Side-chain substitutions in a minibinder against an archaeal ParE toxin

A helical phenylalanine stands out in the site on ParE, the toxin of an archaeal parDE type II toxin-antitoxin system. It belongs to a nonpolar patch bordered by lysines and acidic residues.

Target sequence: MLLNIMYEIRSIPLFDDVFSKIIPLNKQDDFKRRILKLSENPYAGKPLGYKYLREIKLDKFRVYYMVFDKEVIVLLITVSDKKTQKKTIDFIKQNTHLFKEIVKNINNKGVM

Starting 80-residue minibinder: MLEELKEFFTEDEAEVIYNRYLEAVENGIDKTSVLQLILLLKFYAENVKDPKRRKKAKKKVKEWTEELLEMLEKKEEEEQ

The predicted pose of the binder on its target:
Amino acid sequence: MLLNIMYEIRSIPLFDDVFSKIIPLNKQDDFKRRILKLSENPYAGKPLGYKYLREIKLDKFRVYYMVFDKEVIVLLITVSDKKTQKKTIDFIKQNTHLFKEIVKNINNKGVM
Amino acid sequence: MLEELKEFFTEDEAEVIYNRYLEAVENGIDKTSVLQLILLLKFYAENVKDPKRRKKAKKKVKEWTEELLEMLEKKEEEEQ
Repeated sequence: MLLNIMYEIRSIPLFDDVFSKIIPLNKQDDFKRRILKLSENPYAGKPLGYKYLREIKLDKFRVYYMVFDKEVIVLLITVSDKKTQKKTIDFIKQNTHLFKEIVKNINNKGVM
Repeated sequence: MLEELKEFFTEDEAEVIYNRYLEAVENGIDKTSVLQLILLLKFYAENVKDPKRRKKAKKKVKEWTEELLEMLEKKEEEEQ
């Protein structure tokens, strides 16, 4: 039905900082490659109450992201382990408006 | 600001936050940089382990959030 659209993968400092601290160095390249597959299949992750809010499981870790269909962006938000999963999801849901505003401003600067 | 951050966060966390703040100031205060810094502050405050320190950190982050938004508003008014 739709053409195969490639979503742009973007991150924020929160994701970059947590990823670098939590993910073992020897697994970081493999995890980045697996995350980049979201560009072709942004809805591959498990929905977390909203269609646009997803998680993928990479070994014992969870990567959280939002899909923005209009902007054609996947925003990488943060990482957790199993023990902090619920707390992390709650944090993301409480701050959804901030993530949306960030994407709105990126699109205004970077598209044209 | 760095010394205040160390009251609530580890030295490593305080340095990360402070460096992001310096980058935002040096490159000009814009909305994206402010929002990203607010998210970082909120996340680290929520992860403070001691409940009493966590409550104080969250209150301080709320105050810093207001200051950052005031800085952004003032810059936007000056550009008129």

Computation, not experiment, supplies every structure and decides whether a substitution strengthens, weakens or maintains binding. Initially, binder helix 3 lies against target Leu14, Phe91, Leu98 and their neighbours, while helix 2 reaches target Pro13. Each candidate substitutes binder residues in the best design so far, and its changes are carried forward only if it ranks higher.

(1) Arg20Ile with Phe43Leu ranks far worse than the starting design. Originally, binder Arg20 in helix 2 rests on target Pro13, and Phe43 in helix 3 meets target Leu14, Val18 and Phe91. The candidate cannot be placed reliably on the target, so its contacts are unknown and neither substitution can be blamed alone.

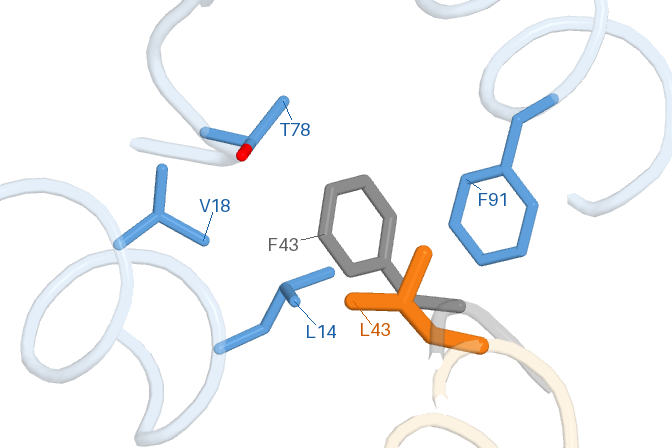
Binder Phe43Leu is shown near target Leu14, Val18 and Phe91, with the old side chain gray, the new one orange and target residues blue. Throughout, dashed lines are the polar contacts of just the one model drawn; the discussion ignores those that don't recur across predictions.

(2) Leu35Phe with Phe43Gln ranks lower. In helix 3, binder Phe35 keeps the leucine's contacts with target Glu101 and Ile102 and adds Leu98. Binder Gln43, however, loses target Val18 and puts a polar amide against Leu14 and Phe91, which may outweigh that gain. The salt bridge from binder Lys31 to target Glu101 also disappears.

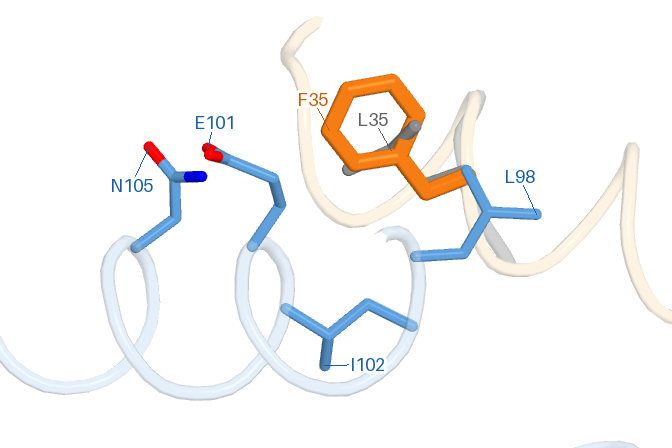
Binder Leu35Phe is shown with target Leu98, Glu101 and Ile102.

(3) Asp12Ser with Leu35Phe comes out ahead in the prediction, and both are kept. In helix 2, binder Asp12 has no stable partner, whereas serine hydrogen-bonds to target Lys21. The larger ring of binder Phe35 again reaches target Leu98, plausibly burying more nonpolar surface, and binder Lys31 again loses its salt bridge. Either substitution could account for the improvement.

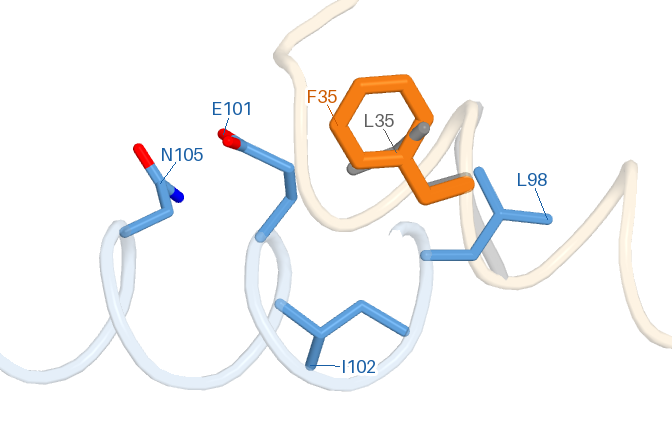
Target Leu98, Glu101, Ile102 and Asn105 are drawn beside binder Leu35Phe.

(4) Arg20Lys with Leu39Asp ranks far lower, and no dependable bound arrangement emerges. Beforehand, binder Arg20 touches target Pro13, and Leu39 in helix 3 nestles among target Phe91, Asn95, Leu98 and Phe99. Burying a carboxylate in such oily surroundings is probably costly, although losing the arginine may also matter.

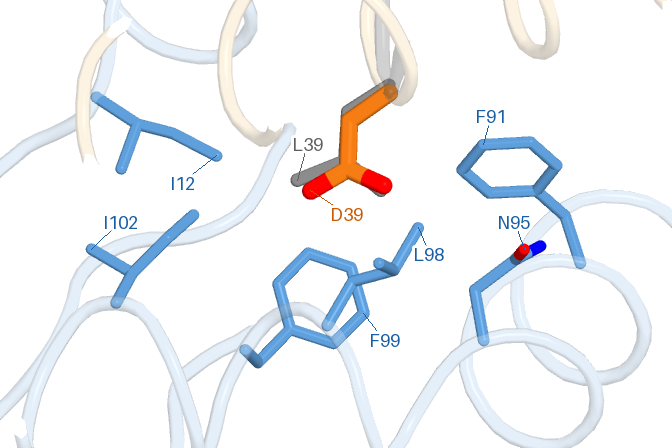
Binder Leu39Asp, overlaid on the earlier design's pose, is shown with target Phe91, Asn95, Leu98 and Phe99.

(5) With Ser12Phe and Val16Ser, the candidate is expected to be a stronger binder and becomes the best design so far. Binder position 12 trades its hydrogen bond to target Lys21 for packing against Asp17. A helical turn away, Ser16 replaces valine's nonpolar contact with target Asp17 by a hydrogen bond, which should suit a carboxylate better. Binder Glu13 also gains a salt bridge to target Lys21, so the benefit may be shared along helix 2.

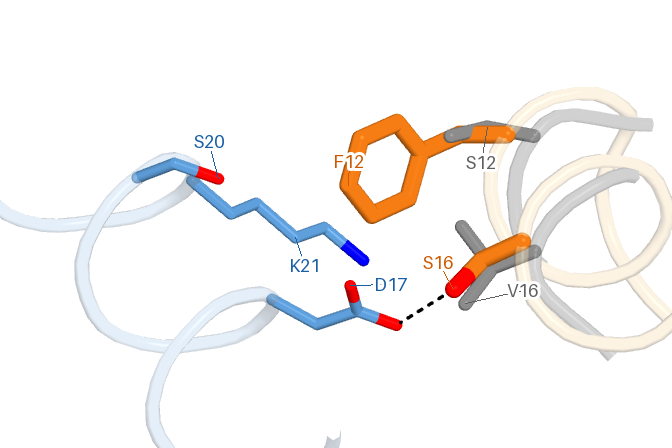
Binder Ser12Phe and Val16Ser appear with target Asp17, Ser20 and Lys21.

(6) Gln36Ser with Asn47Met ranks better, and both helix 3 substitutions are carried forward. The smaller Ser36 keeps target Pro13 but gives up Ile12 and Ile102. Met47 lies against target Lys87, where asparagine makes a hydrogen bond. Binder Leu40 shifts from target Pro13 to Asp17, and binder Arg54 nears the similarly charged target Lys87. These contacts do not readily explain the gain.

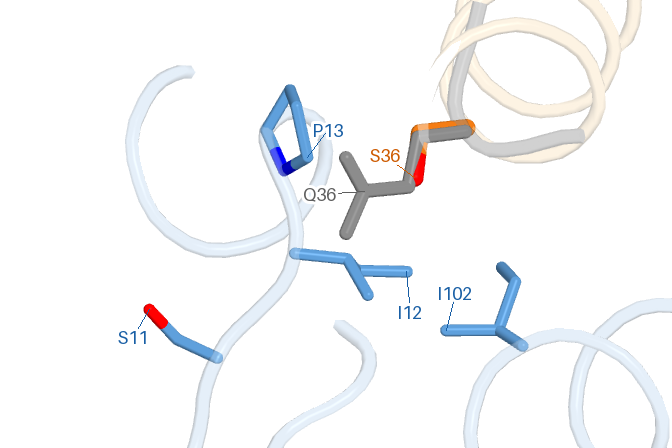
Binder Gln36Ser is shown beside target Ile12, Pro13 and Ile102.

(7) Glu13Lys with Lys42Met comes out far behind in the prediction. Reversing the charge at binder position 13 removes the salt bridge to target Lys21. In helix 3, Met42 stays against target Phe91 but lacks lysine's hydrogen bond to Asn95. Binder Phe12, Arg20 and Leu40 also lose interactions with target Asp17, suggesting wider disruption of the polar edge.

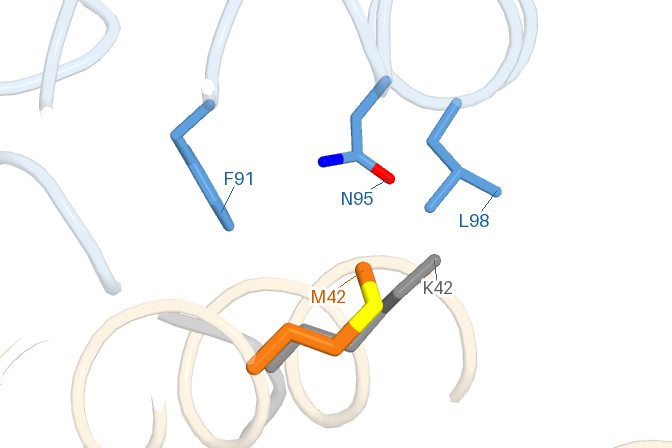
Binder Lys42Met appears with target Phe91, Asn95 and Leu98.

(8) The candidate carrying Leu40Asn and Phe43Leu ranks worse. Binder Leu40 in helix 3 leans on target Leu14 and Asp17, while asparagine hydrogen-bonds to the Leu14 backbone and to Asp17. Binder Leu43 falls short of target Val18, and binder Phe12 and Tyr44 lose Asp17. The new hydrogen bonds apparently do not repay these losses.

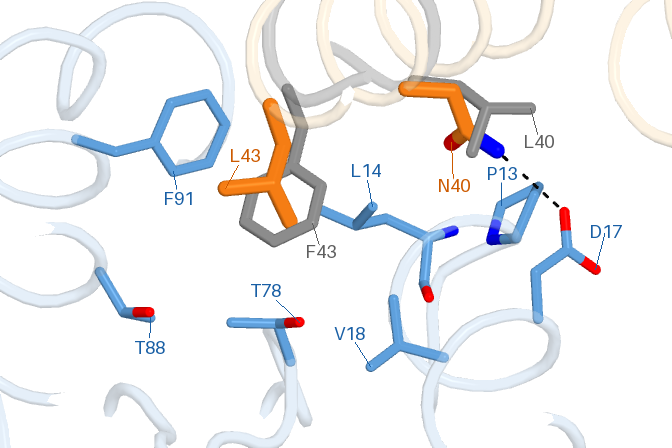
Binder Phe43Leu and Leu40Asn are shown with target Leu14, Asp17, Val18 and Phe91.

(9) Leu40Met and Glu46Ala leave the ranking about the same and are not kept. Binder Met40 retains target Leu14 but loses Asp17. Further along helix 3, Ala46 only grazes target Lys87, without the earlier backbone hydrogen bond. New contacts from binder Met47 to target Thr84 and Thr88 may compensate.

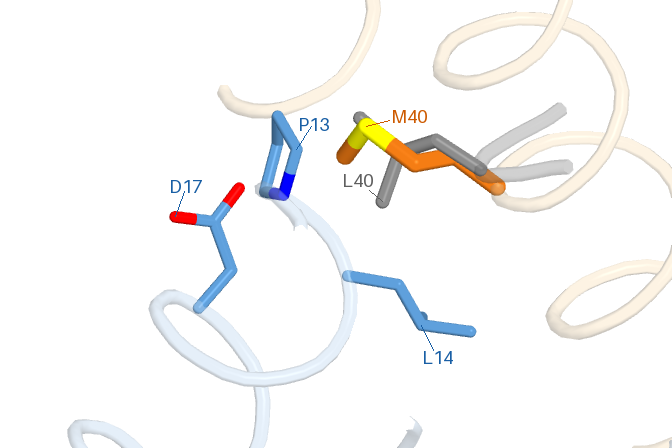
Target Pro13, Leu14 and Asp17 are drawn with binder Leu40Met.

(10) Asp30Asn with Lys31Glu ranks about level with the best design so far. Binder loop position 30, previously without a steady partner, just brushes target Lys109. In helix 3, Glu31 hydrogen-bonds to target Asn105, which lysine simply touches, but sits near the negative target Glu101. Attraction and repulsion may cancel, or this edge may contribute little.

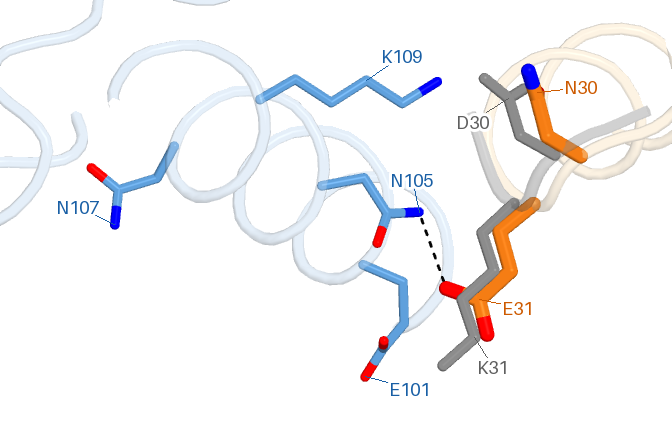
Binder Lys31Glu and Asp30Asn appear with target Glu101, Asn105 and Lys109.

(11) Lys31Arg with Leu39Ile makes no clear difference to the prediction. Binder Arg31 keeps target Asn105 and adds a salt bridge to Glu101. Ile39 retains target Phe91, Leu98 and Phe99, exchanging Asn95 for Leu14 and Ile102, so this pocket seems to accept another aliphatic shape. Binder Phe43 loses target Val18 without an evident net cost.

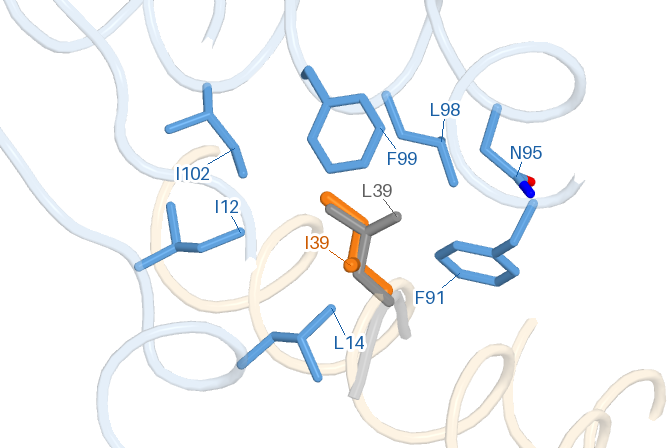
Binder Leu39Ile is shown among target Leu14, Phe91, Leu98, Phe99 and Ile102.

(12) With Ser36Ala and Lys60Arg, predicted binding is essentially unchanged. Alanine touches target Pro13 as serine does, suggesting that the hydroxyl is dispensable. Binder position 60, in helix 4, makes no lasting target contact with either side chain.

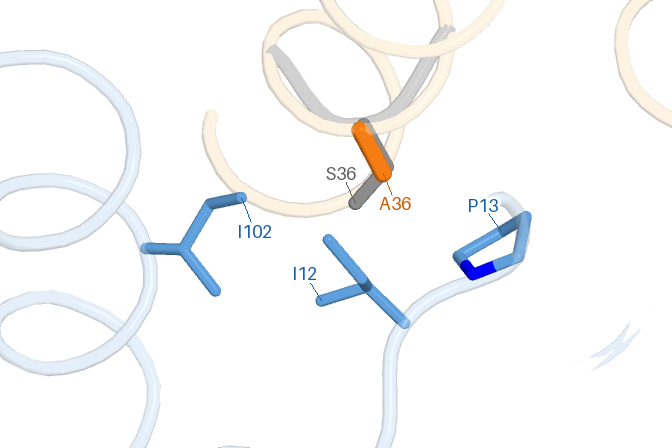
Binder Ser36Ala appears beside target Ile12, Pro13 and Ile102.

(13) Glu13Arg with Phe43Gly is expected to be a much weaker binder. Arg13 forfeits the salt bridge to target Lys21. Glycine, having no side chain, loses target Val18 and scarcely reaches Leu14 and Phe91, probably leaving a cavity even though binder Met47 now meets Val18. Binder Ser16 also loses its hydrogen bond to target Asp17. Both substitutions plausibly contribute.

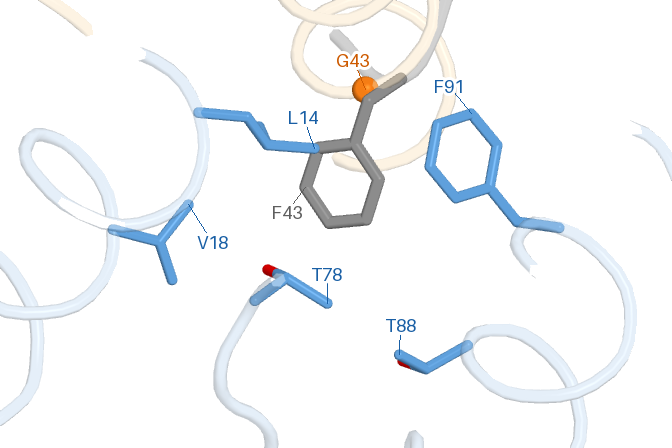
Binder Phe43Gly is shown with target Leu14, Val18 and Phe91.

(14) Lys31Arg with Ser36Asp comes out neither ahead nor behind. Binder Arg31 again adds a salt bridge to target Glu101 without evident benefit, perhaps because water screens it. Asp36 preserves the contact with target Pro13, so this position appears to tolerate a short charged side chain.

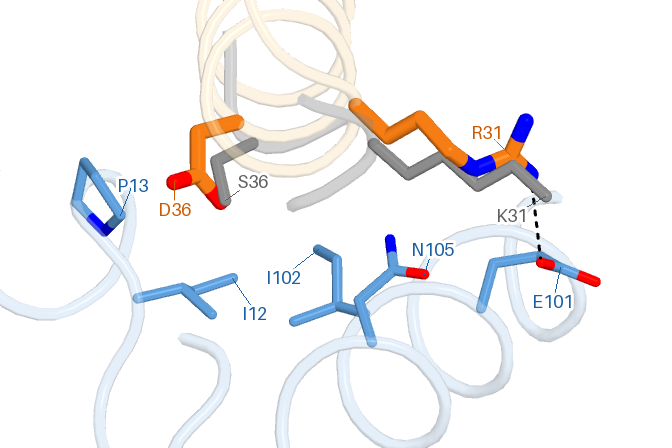
Binder Ser36Asp and Lys31Arg are drawn with target Pro13, Glu101 and Asn105.

(15) For Phe12Asp with Phe35Ile, the ranking holds roughly steady. Binder Asp12 keeps target Lys21 but loses Asp17, while Ile35 covers target Leu98, Glu101 and Ile102 as the ring does. Binder Glu13 and Arg20 lose their salt bridges, possibly offset by new links from Ser16 to target Lys21 and from Lys31 to target Glu101.

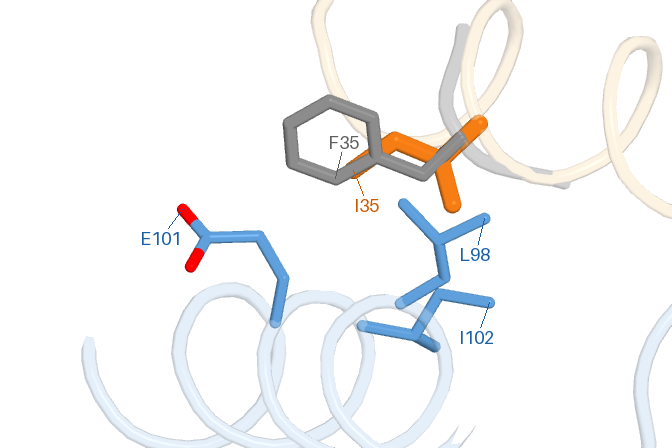
Binder Phe35Ile appears with target Leu98, Glu101 and Ile102.

(16) Asp30Tyr with Phe43Ser ranks lower. Unlike the aspartate, binder Tyr30 settles against target Lys109 and Gly110, and binder Thr32 gains contacts nearby. Ser43 still meets target Leu14 and Phe91 but loses Val18. Added packing at the edge apparently cannot replace a large nonpolar group in the core.

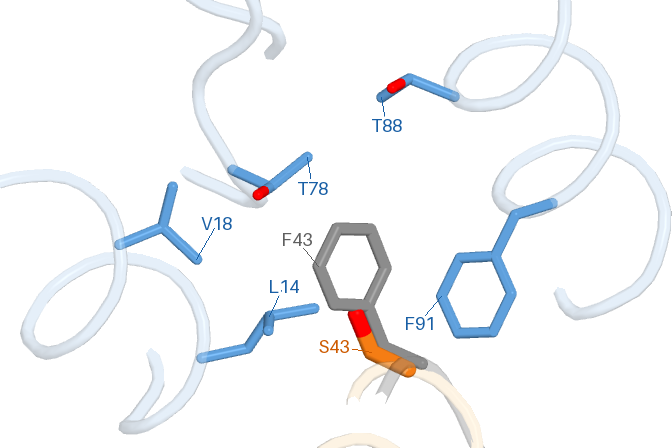
Binder Phe43Ser is shown beside target Leu14, Val18 and Phe91.

The best design overall is candidate 6, which ranks far better than the start and has a confidently predicted interface. Relative to the start, it carries Asp12Phe, Val16Ser, Leu35Phe, Gln36Ser and Asn47Met.

Final sequence: MLEELKEFFTEFEAESIYNRYLEAVENGIDKTSVFSLILLLKFYAEMVKDPKRRKKAKKKVKEWTEELLEMLEKKEEEEQ

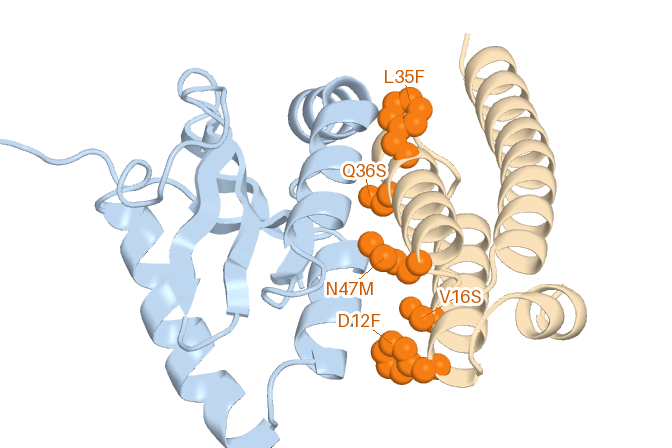
The whole final complex is shown with the target pale blue, the binder pale orange and side chains that differ from the start as orange spheres.

The predictions favor a nonpolar core on binder helix 3. It has phenylalanine at position 43 against target Leu14, Val18 and Phe91, leucine or isoleucine at 39 against target Phe91, Leu98 and Phe99, and phenylalanine or isoleucine at 35 reaching target Leu98. Leucine or methionine serves at binder position 40. Every candidate that replaces Phe43 ranks lower, although each also carries another substitution.

Around this core, the favored design offers complementary polar groups: binder Ser16, Arg20 and Tyr44 for target Asp17, Glu13 for target Lys21, and Lys42 for target Asn95. Short side chains suit binder position 36, while positions 12 and 31 appear to accept varied chemistry, and an added salt bridge from 31 brings no clear gain. With the caution that all substitutions come in pairs, the predictions argue against a smaller or polar residue at binder position 43, a buried acid at 39, and a positive charge at 13 facing target Lys21.